# A minibinder on the surface of lumazine synthase

The binder covers a patch of bacterial 6,7-dimethyl-8-ribityllumazine synthase where helices and adjoining loops set hydrophobic side chains among aspartates and glutamates. The starting design, 93 residues long, meets it mainly through its fourth helix.

Target: MSSAPHLLIIEARFYEDIADALYEGAAKALDEVGATHDRIAVPGVLEIPAALSMVLTSMENDGTFYDGFVVLGCVIRGETTHYDIVANESARVLMDLIVDADLALGNGILTVENDEQAWARARVTDKDKGGAASRAALDMIRLRERLGV

Starting binder: DLDVDLDDLQRKFRASIIRRGYHGLEEYGTGEEKRRFERYVQQLLDIHDNHKGDRRELREKIFRVKLKMARLWREFRRAHGLDYFDDDFRRFR

Here is the predicted structure of the unmutated complex.
């Protein structure tokens, strides 16, 4: 019997109310399967890859071990191309880290056009993307275990 | 019964899996990069061969070494301008 997984939730809290809803869903999904987690907050989505990289460095040096990761955040489109740069650069760096290290990571970063779309995805009673991210992380933990990687 | 050393075959197969995707480092890495890579490969093989204990402890030992390999690989990729999405970054070389 394997022990319950321990995950790290890294959340960008620029939109604090949306962040609260995402975290509620993410934590609930982990609790439902008996998984445990720690929580780290960062200012915005661009800081998530750096935070993850710092955590990985800590794990290399005998820091707290995490079986998997959940990232949460929200980027709402503005009138400039700055939105696209933020969304694309953060996703690219995350993908590099995930693939290089076979990370079990669930991505709950919302990239939306407006507040209405953000709420529809964040609310636990609606699309619950925070919960979906946690369930994806758990699925990837199980996959890595099954494949022995 | 056959006189095949199954443990040796398993070790060789595992080594091939570990090395998959690291060909560029094995061929073009600096002497130090290659020595670090070989050290990590041997650490992973030794963990698989010698671990006596619960499975969670085994997974943690393996993953911590894999993180070090991932860091070495990322450093190598950056030093050589290699990216998973290379066409988008060729203009910056």
């Amino acid at each position: 019997m394997s022990s319950a997984p321990h995950l790290l939730i890294i959340e960008a809290r620029f939109y604090e109310d949306i962040a609260d809803a995402l975290y509620e869903g993410a934590a609930k999904a982990l609790d439902e399967v008996g998984a445990t987690h720690d929580r780290i907050a960062v200012p915005g989505v661009l800081e998530i890859p750096a935070a993850l990289s710092m955590v990985l460095t800590s794990m290399e040096n005998d820091g707290t071990f995490y079986d998997g990761f959940v990232v949460l955040g929200c980027v709402i489109r503005g009138e400039t191309t700055h939105y696209d740069i933020v969304a694309n650069e953060s996703a690219r760096v995350l993908m590099d880290l995930i693939v290089d290290a076979d990370l079990a990571l669930g991505n709950g970063i919302l990239t939306v056009e407006n507040d209405e779309q953000a709420w529809a995805r964040a609310r636990v009673t609606d699309k619950d993307k925070g919960g979906a991210a946690s369930r994806a992380a758990l699925d990837m933990i199980r996959l890595r275990e099954r494949l022995g990687v | 019964d056959l006189d095949v050393d199954l443990d040796d075959l398993q070790r060789k197969f595992r080594a091939s899996i570990i090395r998959r995707g690291y060909h560029g480092l094995e061929e073009y890495g600096t002497g130090e990069e290659k020595r670090r890579f070989e050290r990590y490969v041997q650490q992973l093989l030794d963990i698989h061969d010698n671990h006596k204990g619960d499975r969670r402890e085994l997974r943690e030992k393996i993953f911590r070494v894999k993180l070090k390999m991932a860091r070495l690989w990322r450093e190598f990729r950056r030093a050589h301008g290699l990216d998973y999405f290379d066409d988008d970054f060729r203009r910056f070389r």

All structures and binding outcomes here come from computation rather than experiment. Each candidate modifies the running best, initially the starting design. Residues belong to the binder unless labelled as the target's.

## Arg56Met, Arg64Met, Phe85Arg

Applied to the running best, these substitutions are predicted to strongly disfavor binding. No reliable pose emerges. Arg56's salt bridge to target Asp67 and Arg64's hydrogen bonds to the backbone of target Met59 and Gly63 are plausible losses, since methionine can supply neither.

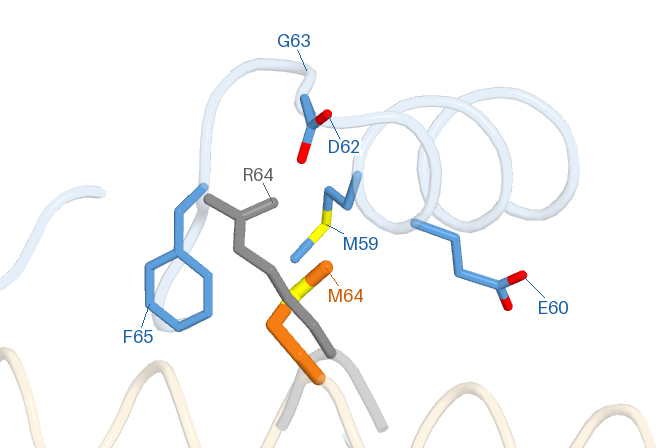
Arg64Met, old side chain gray and new orange, with target Met59, Gly63 and Phe65 in blue. Only one of the repeated predictions is pictured each time, with dashes for its possible hydrogen bonds; some don't hold up in repeat predictions, and the text doesn't count them.

## Arg64Ser, Arg71Lys, Arg77Tyr

Predicted binding shows a large loss, with no dependable placement. The original arginines reach the target's backbone and its Glu60, Asp96 and Asp100, so removing these guanidinium groups together probably strips away too much polar anchoring.

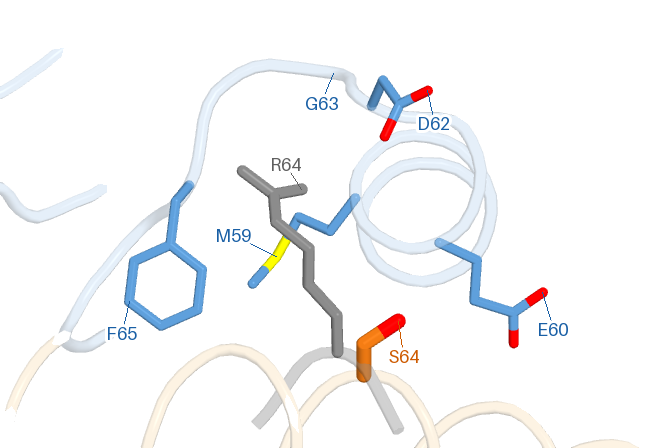
Arg64Ser beside target Met59, Asp62 and Gly63.

## Phe63Ile, Lys68Arg, Ala70Met

These substitutions are expected to render the binder far less potent. Phe63 ordinarily nestles against target Met59, Phe65, Leu103 and Arg144, and Ala70 against target Asp100 and Ala101. Reshaping either could spoil the fit, but the new pose is too uncertain to tell.

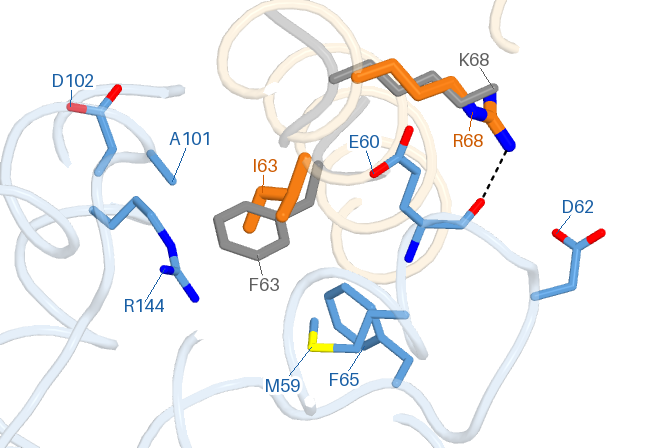
Phe63Ile and Lys68Arg with target Met59, Glu60 and Phe65.

## Leu67Tyr, Asp88Tyr, Phe89Asp

This candidate produces much looser modelled binding and no convincing complex. Of the replaced residues, only Leu67 steadily touches the target, at its Met59 and Glu60. Tyrosine may be too bulky there, though the loop substitutions could contribute.

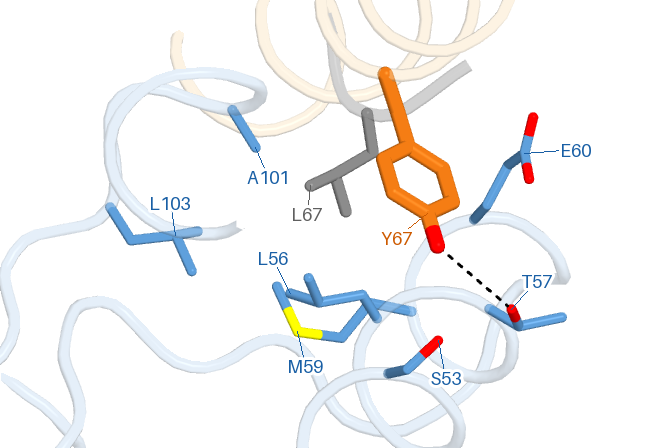
Leu67Tyr among target Leu56, Met59 and Glu60.

## Arg56Val, Glu60Trp

The pair heavily disfavors binding in the prediction, leaving the placement unresolved. Valine cannot keep the salt bridge to target Asp67, and tryptophan may crowd target Phe65, where the binder's Glu60 rests.

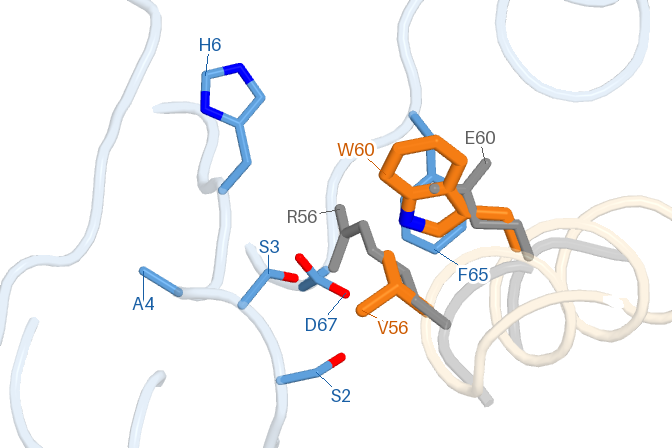
Glu60Trp and Arg56Val near target Phe65 and Asp67.

## Arg64Gln, Tyr84Leu

The computed result is a large loss of binding, without a trustworthy pose. Glutamine lacks arginine's charge and reach toward the target backbone, while leucine cannot reproduce Tyr84's hydrogen bond to target Asp100. Either could matter.

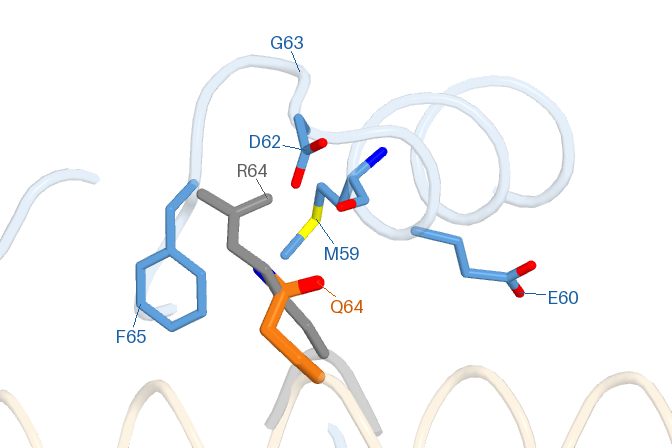
Arg64Gln beside target Met59, Gly63 and Phe65.

## Arg55His, Arg56Lys, Phe63Lys

These changes leave predicted potency about equal and are not carried forward. Lys63 keeps contact with target Phe65 and hydrogen-bonds to the backbone of target Ala101 and Asp102. That may offset its reduced packing, the like charge of target Arg144 nearby, and position 56's lost salt bridge.

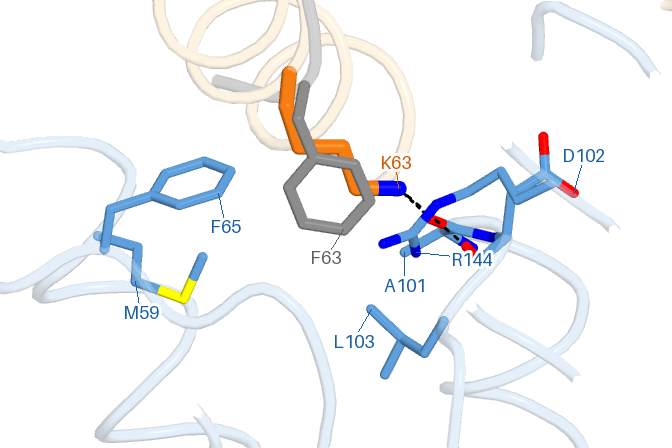
Phe63Lys with target Phe65, Ala101, Asp102 and Arg144.

## Arg56Lys, Arg71Ser, Tyr84Asn

This combination produces looser predicted binding. Lys56 preserves the bridge to target Asp67, so suspicion falls elsewhere. Ser71 hydrogen-bonds to target Glu60 but gives up the salt bridge there and the bond to target Thr57, while Asn84 lets go of the target.

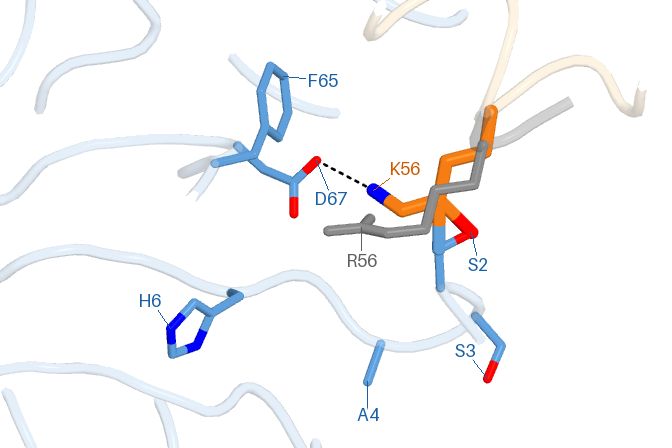
Arg56Lys near target Ser3 and Asp67.

## Arg14Pro, Arg56Lys

Applied together, these are predicted to favor binding, and the candidate becomes the running best. Pro14 grazes target Gly148 and Val149, and Lys56 leaves target Asp67 for target Ser3. Arg20 gains a bridge to target Asp100 as Trp73 loses its hold there. Since Lys56 also appears in candidates that bring no gain, proline may be helping by reshaping its loop, but it is never tested alone.

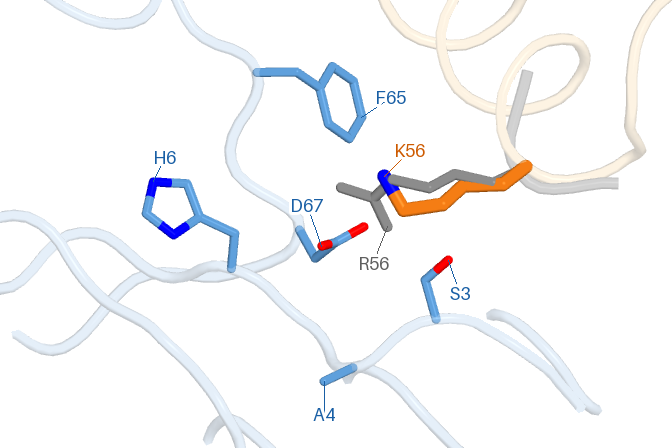
Arg56Lys with target Ser3, Phe65 and Asp67.

## Gly21Leu, Glu32Asp, Tyr84Arg

Modelled binding shows a gain, and all three substitutions carry forward. The contacts do not explain it: none of the new residues steadily engages the target, and Tyr84's hydrogen bond to target Asp100 disappears. Leucine might steady the second helix, or arginine suit the acidic surroundings.

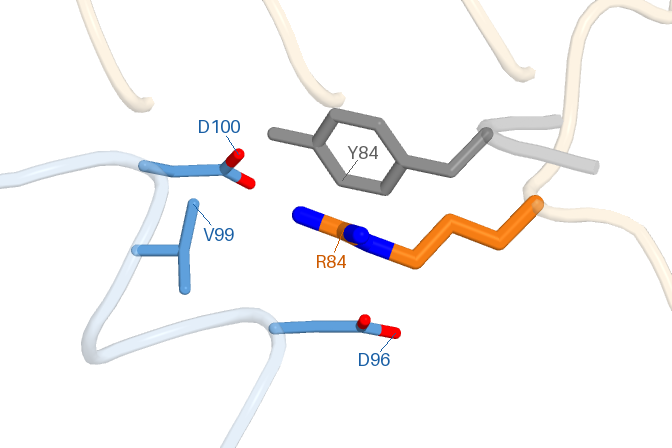
Tyr84Arg near target Asp96, Val99 and Asp100.

## Phe63Tyr, Arg71Gly

This pair is expected to make the binder far less potent. Tyr63 retains most of the ring's packing and adds hydrogen bonds to target Ala101 and Arg144. Gly71 is the likelier cause, since it abandons the salt bridge to target Glu60 and may destabilize the interface helix.

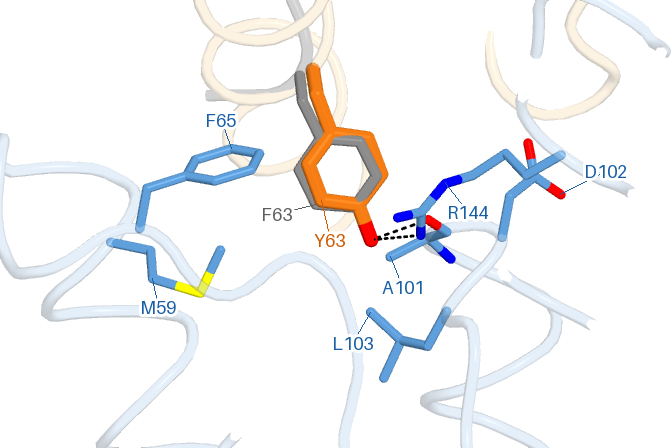
Phe63Tyr among target Met59, Phe65, Ala101 and Arg144.

## Tyr40Leu, Arg59Ala, Phe92Pro

These substitutions produce roughly equivalent computed binding and are not kept. Ala59 forfeits a salt bridge to target Glu145, suggesting that this pairing is dispensable. The other positions have no lasting target contact before or after.

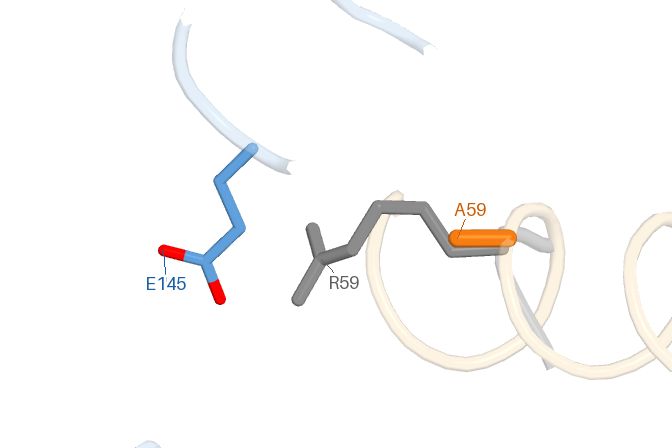
Arg59Ala beside target Glu145.

## Val4Phe, Asp8Glu, Arg90Gln

This set is about neutral for predicted binding, so the running best stands. All three positions lie near the chain ends, and neither old nor new side chains consistently reach the target.

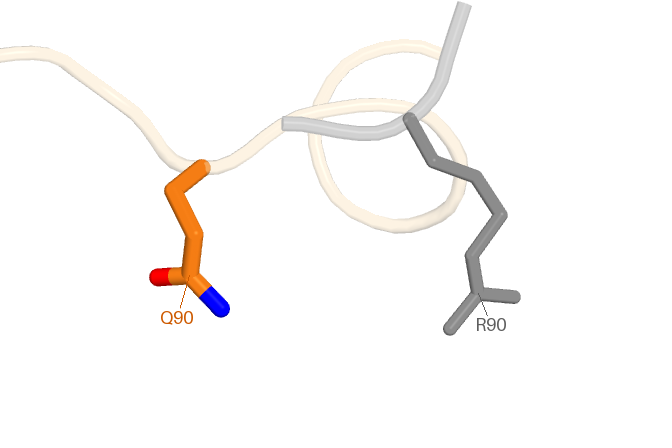
Arg90Gln, with the old binder overlaid on the new pose and no target residue close enough to draw.

## Phe63Val, Arg77Phe, Arg84Pro

Here the prediction is a loss relative to the running best. Of the ring's former partners, the smaller Val63 reaches only target Phe65, and Phe77 drops the salt bridge to target Asp100. Both plausibly contribute, while position 84 stays disengaged.

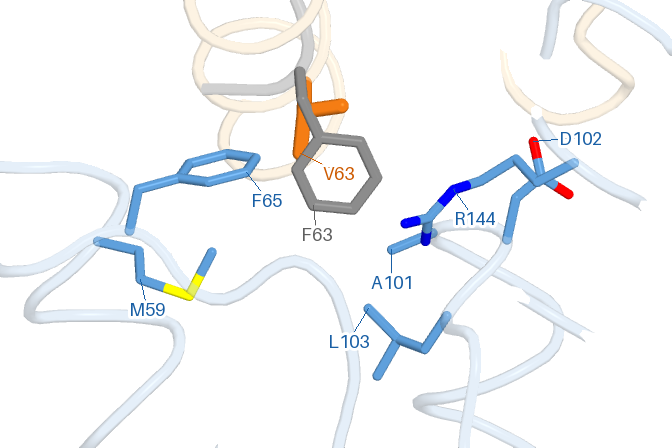
Phe63Val with target Met59, Phe65 and Leu103.

## Leu9Val, Ile17Ala, Glu27Arg

These changes are predicted to render the binder more potent, and they join the running best. Ala17, like the isoleucine, only brushes target Asp100, and the others make no steady contact. The effect looks indirect: Ser16 gains hydrogen bonds to target Asp102, perhaps because a smaller neighbor lets it approach, although Arg20 and Lys66 lose their salt bridges.

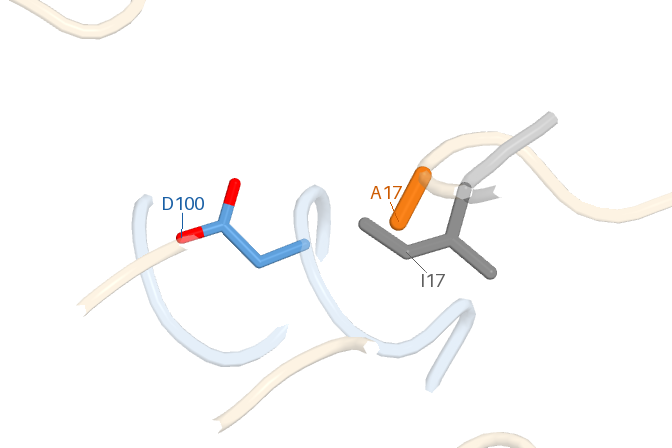
Ile17Ala beside target Asp100.

## Ile18Ala, Arg55Glu, Phe92Pro

This candidate gives essentially equivalent modelled binding and is not adopted. None of these positions holds on to the target, which may be why even the charge reversal at 55 is tolerated.

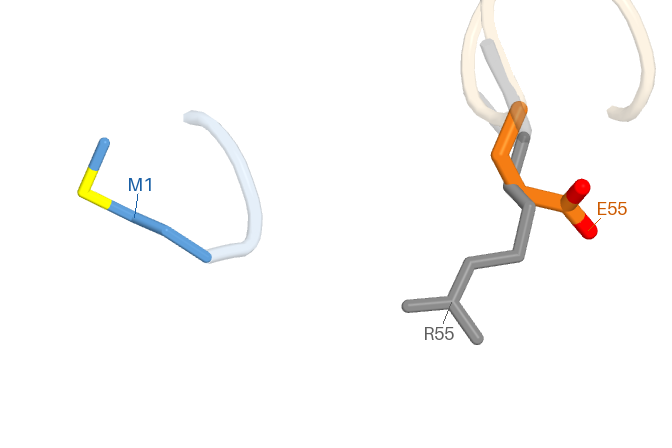
Arg55Glu near target Met1.

## The design with Leu9Val, Arg14Pro, Ile17Ala, Gly21Leu, Glu27Arg, Glu32Asp, Arg56Lys and Tyr84Arg

The overall best carries these eight substitutions and is predicted to bind far better than the start, through a confidently modelled interface. In this structure, Arg84 does form salt bridges to target Asp96 and Asp100, and it leans on target Val99.

Final binder: DLDVDLDDVQRKFPASAIRRLYHGLERYGTGDEKRRFERYVQQLLDIHDNHKGDRKELREKIFRVKLKMARLWREFRRAHGLDRFDDDFRRFR

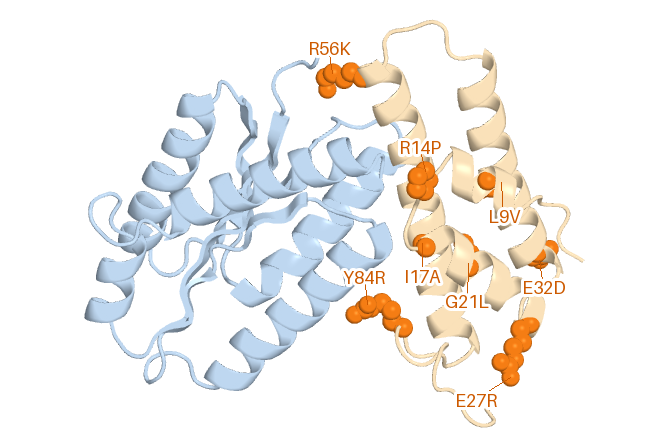
The final complex, target pale blue and binder pale orange, with side chains that differ from the start as orange spheres.

## What this target wants from a binder

The predictions favor a helix with a hydrophobic center and long, basic side chains around it. Phe63 and Leu67 cover the region around target Met59, while small Ala70 fits against target Ala101. Arg64 bonds to the target's backbone, Arg71 to its Thr57 and Glu60, and Arg77 to its Asp100. Position 63 has some latitude, since lysine is tolerated in one combination.

The predicted gains leave that center intact and alter its surroundings, ending with Ser16 hydrogen-bonded to target Asp102 and Arg84 facing the target's aspartates. The models argue against replacing Arg64, Arg71 or Arg77, enlarging Leu67 or Ala70, and placing valine or isoleucine at 63 or tryptophan at 60. Because every substitution comes with others, these preferences remain inferences from combinations.